# Side-chain replacements in a minibinder against thiosulfate sulfurtransferase

The target is a thiosulfate sulfurtransferase, or possibly one domain of it, from a Verrucomicrobiales bacterium.

Target sequence: MRYWAIVIVAIFGVIGCEKKQGNNSSVEVVPAAETEAVMVEPRELAHLLKEKPELVVIDIRTPAEFAGGHIKGAVNIDFQREGFAEAIATLNAGVPTVFHCRSGGRSGQAQSLFESLPFTELYHFAAGSNGWSAAGYPINQ

Starting binder, 64 residues: GSDDDGDDDDDDIRILERQLRSLRRAARRLRRSGDRSLNTRYLLRRYERAIRVYERMLRRFRRA

Folding the sequences together gives this model.
């Protein structure tokens, strides 16, 4: 069950950076997610790429998949390699970041890792490179 | 690689286990380095959070 959407509502800034969750007001106690990833569809990602030239695209597919075609400017960090989590942990969390794989399987497994880190803006492109291509958006090699 | 298959659960578990071992080694190296810089402390905290995430994920896989 991945209902992080409910979690987002409980944490989203209502606290006003105070620490406590108005403990008296039966606040829904939610596990401490540092950053909730915002799900984006292909058209939304295309808009983000245009509006945020600093957006970092993290493609967690294998190098062979990446070489066969990827979103322009994406950085490849292979989910299957031993040092994957260290690489993610060293990312600059101060820049807007989107992560994806081929069709959402690997990126769904990685979501908890990304969300445990202090990203200021975090997006999950669950449709992945398959959804990007199917929507007709450009691919680099 | 097919993301939406599920037929490689054992491979997924092994991948996560290797990643967790790598994280634990990296965290130990940072602790033993004696480097007390702010960047190193932030990185160590990130590794420790990641370790906890991986431990939770692996617990769920192992119960399946």
């Amino acid at each position: 069950m991945r209902y992080w959407a409910i979690v987002i509502v409980a944490i989203f800034g209502v606290i006003g950076c105070e620490k406590k969750q108005g403990n008296n007001s039966s606040v829904e106690v939610v596990p401490a997610a540092e950053t909730e990833a915002v799900m984006v569809e292909p058209r939304e990602l295309a808009h983000l790429l245009k509006e945020k030239p600093e957006l970092v695209v993290i493609d967690i597919r294998t190098p062979a998949e990446f070489a066969g075609g990827h979103i322009k400017g994406a950085v490849n960090i292979d989910f299957q390699r031993e040092g994957f989590a260290e690489a993610i942990a060293t990312l600059n969390a101060g820049v807007p970041t989107v992560f994806h794989c081929r069709s959402g399987g690997r990126s769904g497994q990685a979501q908890s890792l990304f969300e445990s880190l202090p990203f200021t803006e975090l997006y999950h492109f669950a449709a992945g490179s398959n959804g990007w291509s199917a929507a007709g958006y450009p691919i680099n090699q | 690689g097919s993301d939406d298959d599920g037929d490689d659960d054992d491979d997924d578990i092994r991948i996560l286990e290797r990643q967790l071992r790598s994280l634990r080694r990296a965290a130990r190296r940072l602790r033993r380095s004696g480097d007390r810089s702010l960047n190193t402390r932030y990185l160590l905290r990130r590794y420790e959070r990641a370790i906890r995430v991986y431990e939770r994920m692996l617990r769920r896989f192992r119960r399946a």

The site comprises two target helices and their adjoining loops. The binder's first helix lies along target F79 to E86, meeting the acidic E82 and E86. Its second helix covers a less polar patch around target A85, A89, L113 and L117, while its aspartate-rich N-terminal loop reaches target G105.

All structures and binding effects here are computed rather than measured, and may be mistaken. Each step modifies the parent, meaning the best design so far. Replacements always refer to the binder.

## Step 1: D12L + L23N + A26I

These first-helix replacements are predicted to be severely damaging. In the parent, D12 hydrogen-bonds to target Q109, L23 rests against target A85 and E86, and A26 also meets E86. Asparagine may cover that surface less well than leucine, but the variant cannot be placed reliably, so the cause stays open.

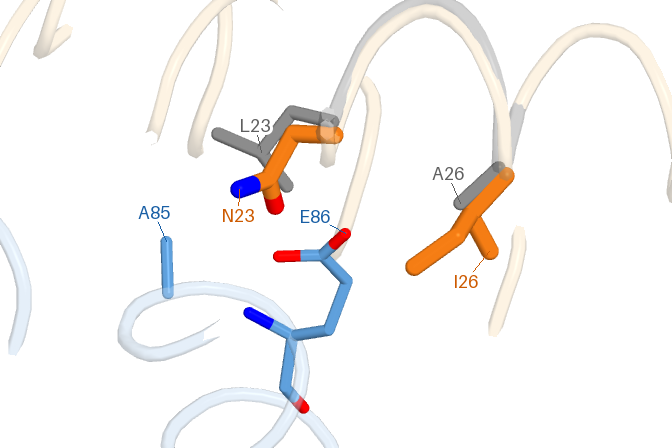
L23N + A26I on the parent's pose beside target A85 and E86, with old side chains gray, new ones orange and target residues blue. The close-ups each come from a single predicted structure, whose polar contacts are dashed; some don't hold up in repeat predictions, and the text doesn't count them.

## Step 2: D3N + L16Y + Y47Q

This set is predicted to weaken binding greatly. On the first helix, Y16 gains contacts with target F79 and Q109. However, Q47 on the second only grazes target E86 and A89, and loop residue 3 leaves target G105. Losing the broad ring of Y47 may outweigh the gain.

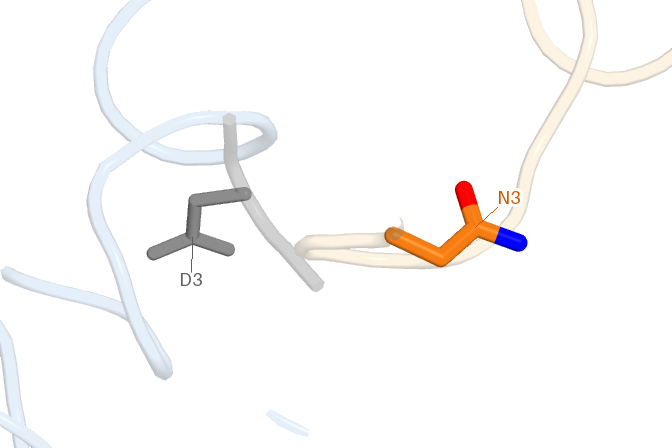
D3N, with the parent laid onto the variant's pose.

## Step 3: D4S + L16E + R46F

Heavy damage is predicted, and no dependable binding arrangement emerges. The parent's D4 and L16 contribute little contact, whereas R46 hydrogen-bonds to the backbone of target A89 and L91. Arginine can donate to backbone carbonyls and phenylalanine cannot, making R46F a plausible contributor.

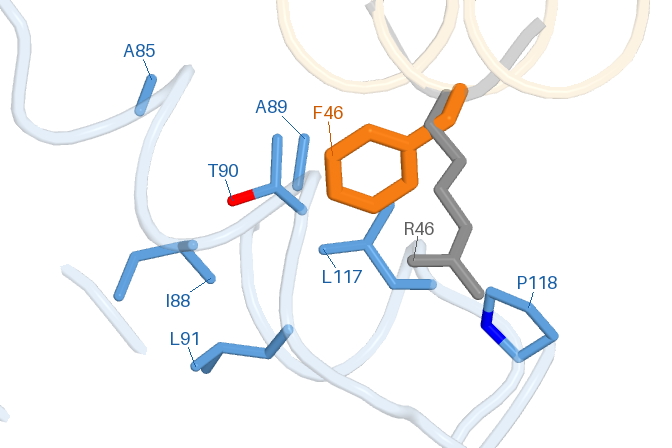
R46F on the parent's pose, near target A89, L91, L117 and P118.

## Step 4: I15Q + R18T + R46V

Together these are predicted to weaken binding sharply. They remove the hydrophobic I15 from beside target Q80, shorten the peripheral R18, and leave position 46 without a side-chain hydrogen-bond donor. The modelled complex is too uncertain to show new contacts.

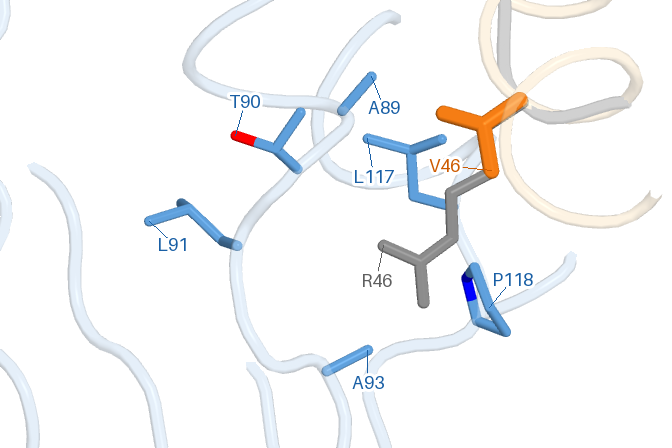
R46V on the parent's pose, near target A89, L91 and L117.

## Step 5: D3S + V53H

The pair is predicted to be highly damaging. On the second helix, V53 touches target S112; H53 hydrogen-bonds to it and also reaches target L113 and S116. Yet the binder shifts, R46 loses its packing against target A89, and S3 has no lasting contact. The larger histidine may gain its contacts by disturbing the overall fit.

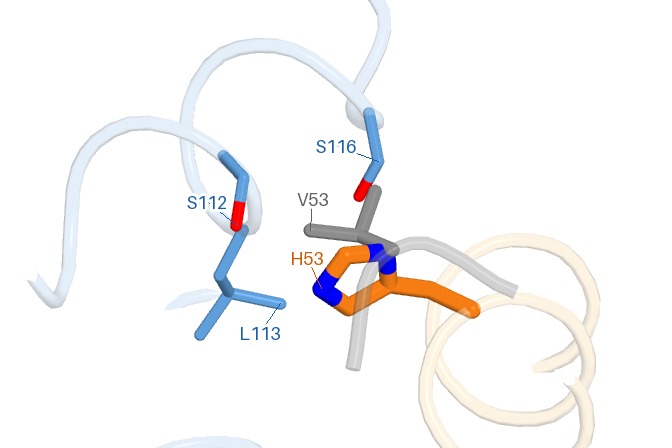
V53H with target S112, L113 and S116.

## Step 6: G1W + D3Y + Q19M

These replacements are predicted to weaken binding drastically, leaving the binder's position unresolved. Two put bulky rings in the loop. The third removes the amide of Q19, which hydrogen-bonds to the backbone of target F79 and R81. Methionine has similar reach but cannot donate such bonds.

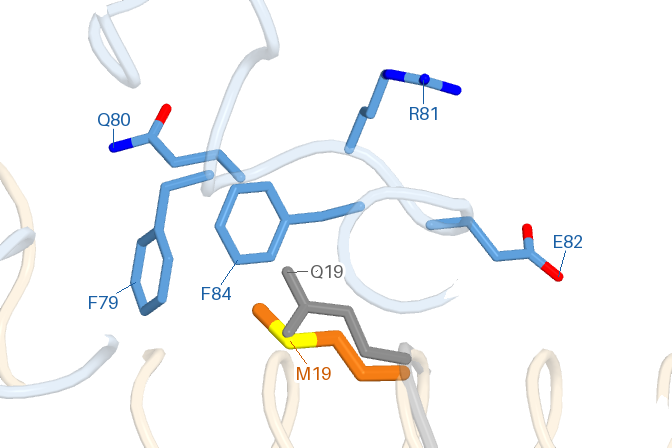
Q19M on the parent's pose, beside target F79, R81 and E82.

## Step 7: G1D + A26H + Y54V

The prediction is again severe damage, with no trustworthy placement. The parent's Y54 lies against target A85 and L113, a span valine is probably too short to cover. Histidine may also crowd target E86, where the small A26 fits.

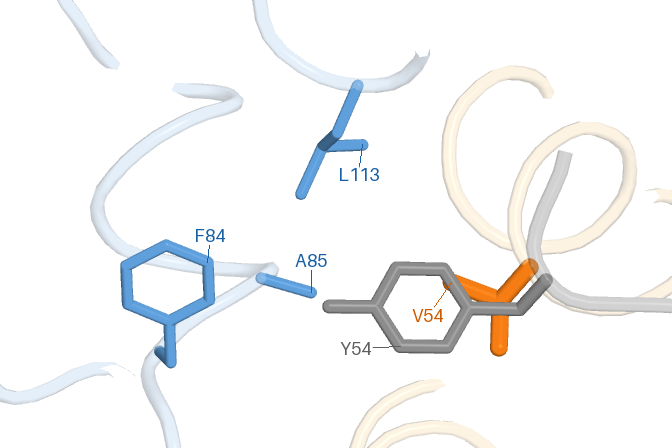
Y54V with target F84, A85 and L113.

## Step 8: Q19L + L23T + L43Y

This combination is predicted to be very damaging. It removes the Q19 amide, shortens the side chain facing target A85 and E86, and enlarges the one facing target T90. Without a credible model of the complex, these effects cannot be separated.

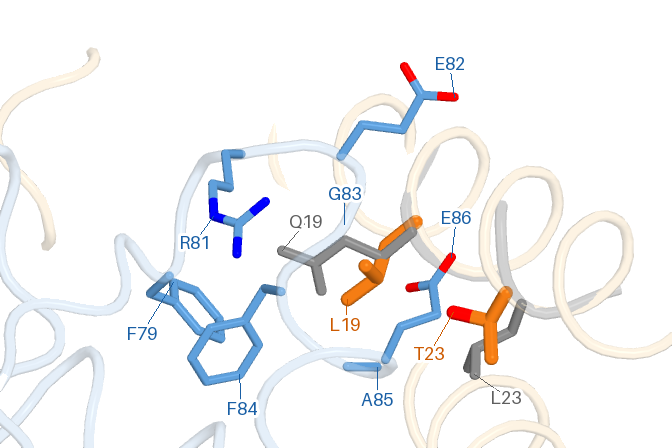
Q19L + L23T on the parent's pose, along target F79, R81, A85 and E86.

## Step 9: D3S + A26R + Y47T

Binding is predicted to weaken greatly. Arginine at 26 might seem a match for the acidic target E86, but the variant finds no reliable arrangement. Threonine probably cannot replace the Y47 ring against target E86 and A89, and loop residue D3, beside target G105, changes too.

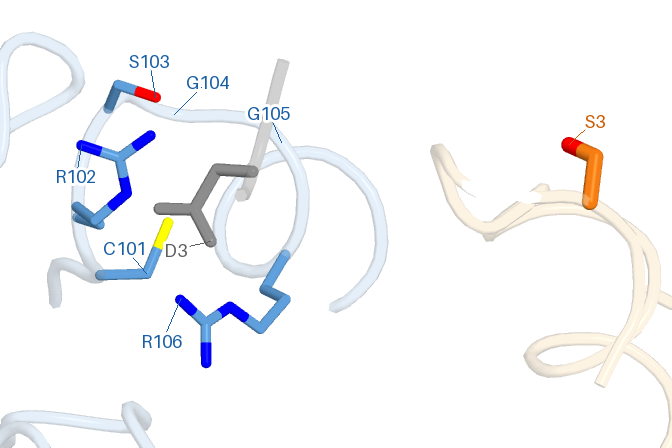
D3S on the parent's pose, beside target C101 to R106.

## Step 10: L16N + S22N

This pair is predicted to be damaging, though less severely. Position 16 stays out of steady contact. S22 touches target E82 and hydrogen-bonds to target E86, whereas N22 merely brushes them, and nearby Q19 rearranges its backbone bonds. A small hydroxyl seems to suit this spot. The starting design remains the parent.

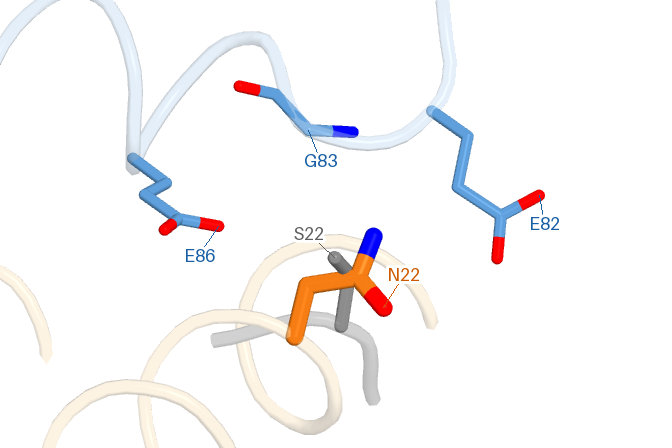
S22N with target E82, G83 and E86.

## Step 11: D7L + D12Y

These replacements are predicted to strengthen binding. Loop residue 7, previously without a steady partner, now lies against target Q80 and R106. Position 12 trades aspartate's hydrogen bond to target Q109 for ring packing against target F79 and Q109. Binder I15 and F61 also gain contact with F79 and Q109, respectively.

Larger, less polar side chains probably bury surface that the aspartates leave exposed, although neither replacement is tested alone. Both carry forward in the new parent.

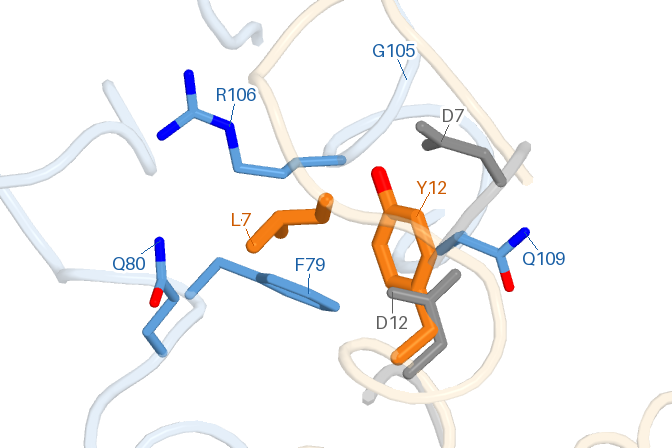
D7L + D12Y with target F79, Q80, R106 and Q109.

## Step 12: L16V + R46V + R52Q

Relative to the new parent, this set is predicted to weaken binding. Positions 16 and 52 lack stable contacts before and after. V46 still touches target A89 and L117 but forfeits the bonds to the target backbone at A89 and L91, suggesting that packing alone does not replace arginine.

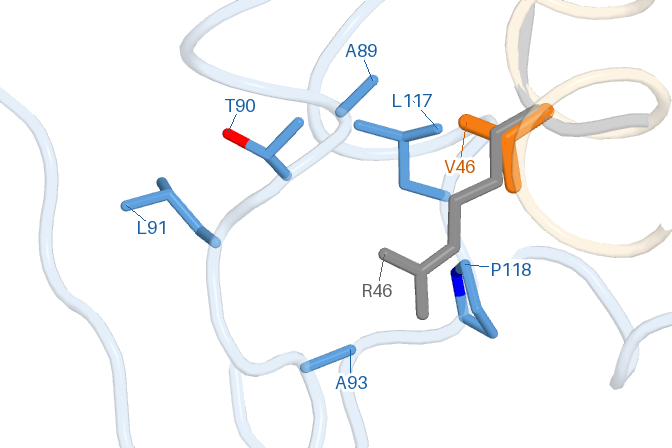
R46V with target A89, L91, L117 and P118.

## Step 13: L7S + Y47Q

The two are predicted to be strongly damaging. S7 loses target R106 and scarcely reaches target Q80, while Q47 gives up target E86 and A89. Binder R49 also loses its bond to the target S116 backbone. Both replacements substitute a smaller polar group for a packing surface, which may explain the loss.

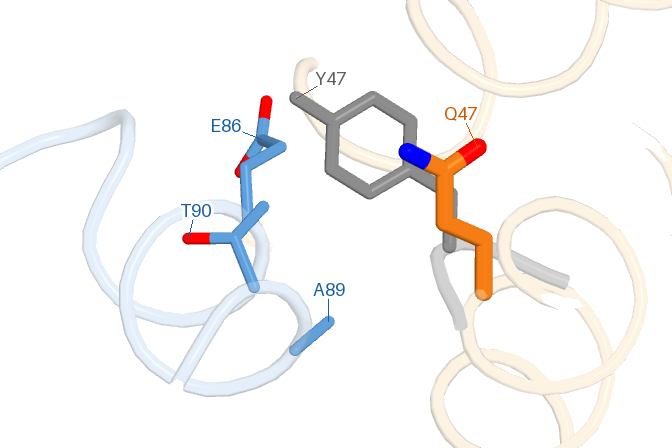
Y47Q with target E86, A89 and T90.

## Step 14: R49P + A50L + Y54Q

These second-helix replacements are predicted to be tolerated, with little net change. Whereas A50 only skims target L113, L50 settles among target A85, A89, L113 and L117. Proline, usually unfavorable within a helix, gives up the salt bridge from R49 to target E34 and its bonds to the target backbone at A32 and S116. Q54 keeps target L113 but loses A85. Gains and losses may cancel, and the parent is retained.

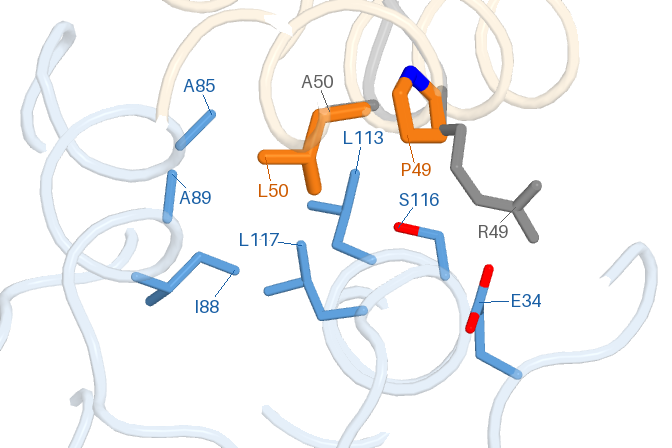
R49P + A50L with target E34, A85, L113, S116 and L117.

## Step 15: Y42E + A50L + M57L

This second-helix set is predicted to be advantageous. L50 again fills the nonpolar patch of target A85, L113 and L117, now with R49 and Y54 intact. E42 and L57 make only glancing contact with target P118 and S112, respectively, so A50L is the likeliest contributor, though it is not isolated.

Farther away, binder D5 gains hydrogen bonds to target S103 and G105, while binder I15, Q19 and F61 lose some packing. The local contacts do not explain those shifts. All three replacements carry forward.

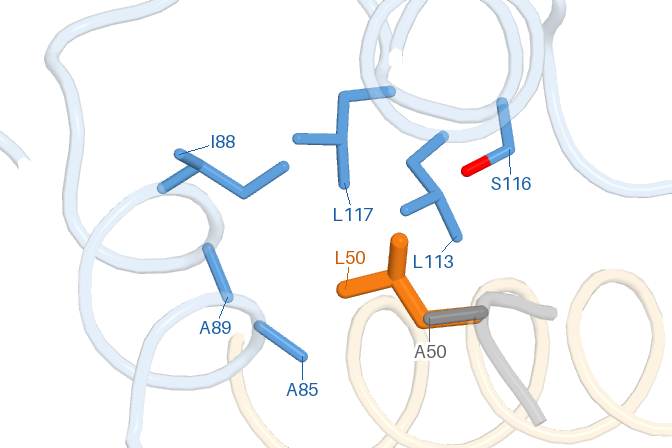
A50L with target A85, L113 and L117.

## Step 16: A26P + L50R + R52Q

A large weakening of binding is predicted, and the complex is no longer well defined. Arginine brings a charge to the nonpolar patch that L50 occupies, and proline may distort the first helix beside target E86. Either could be responsible; R52 has no regular target partner. The parent stands.

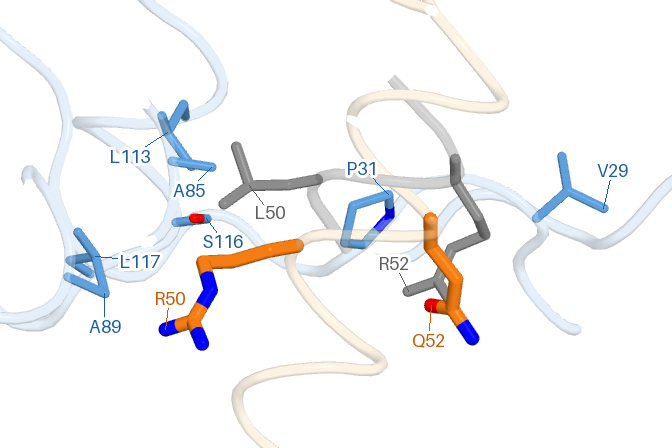
L50R + R52Q with target V29, P31, A85, L113 and L117.

## The resulting design

The best design comes from step 15 and carries D7L + D12Y + Y42E + A50L + M57L. It is predicted to bind far better than the start, with a confidently modelled interface.

Final sequence: GSDDDGLDDDDYIRILERQLRSLRRAARRLRRSGDRSLNTRELLRRYERLIRVYERLLRRFRRA

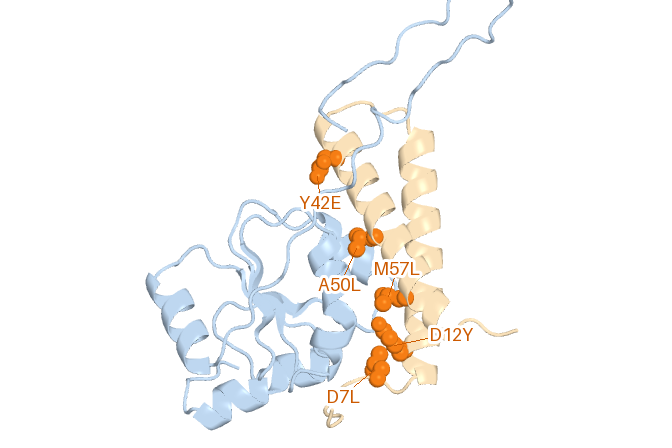
The final complex, with the target pale blue, the binder pale orange and side chains that differ from the start as orange spheres.

## What this target wants from a binder

Because replacements always come in groups, individual preferences are inferences. The predictions favor hydrophobic coverage in two places: binder L7 and Y12 around target F79, Q80 and Q109, and binder L50 against target A85, L113 and L117. They also favor keeping leucine at 23 and tyrosine at 47 against the target helix bearing E86.

The favored polar groups are an amide at binder 19 and an arginine at 46, both bonding to target backbone, and a small hydroxyl at 22 for target E86. In the final model, binder D5 also bonds into the target loop around S103 and pairs with target R106, while binder R25 pairs with target E82; neither is varied.

The predictions argue against removing the donors at binder 19 and 46, shrinking 7 or 47 to polar residues, enlarging 22, 26 or 53, or placing a charge at 50.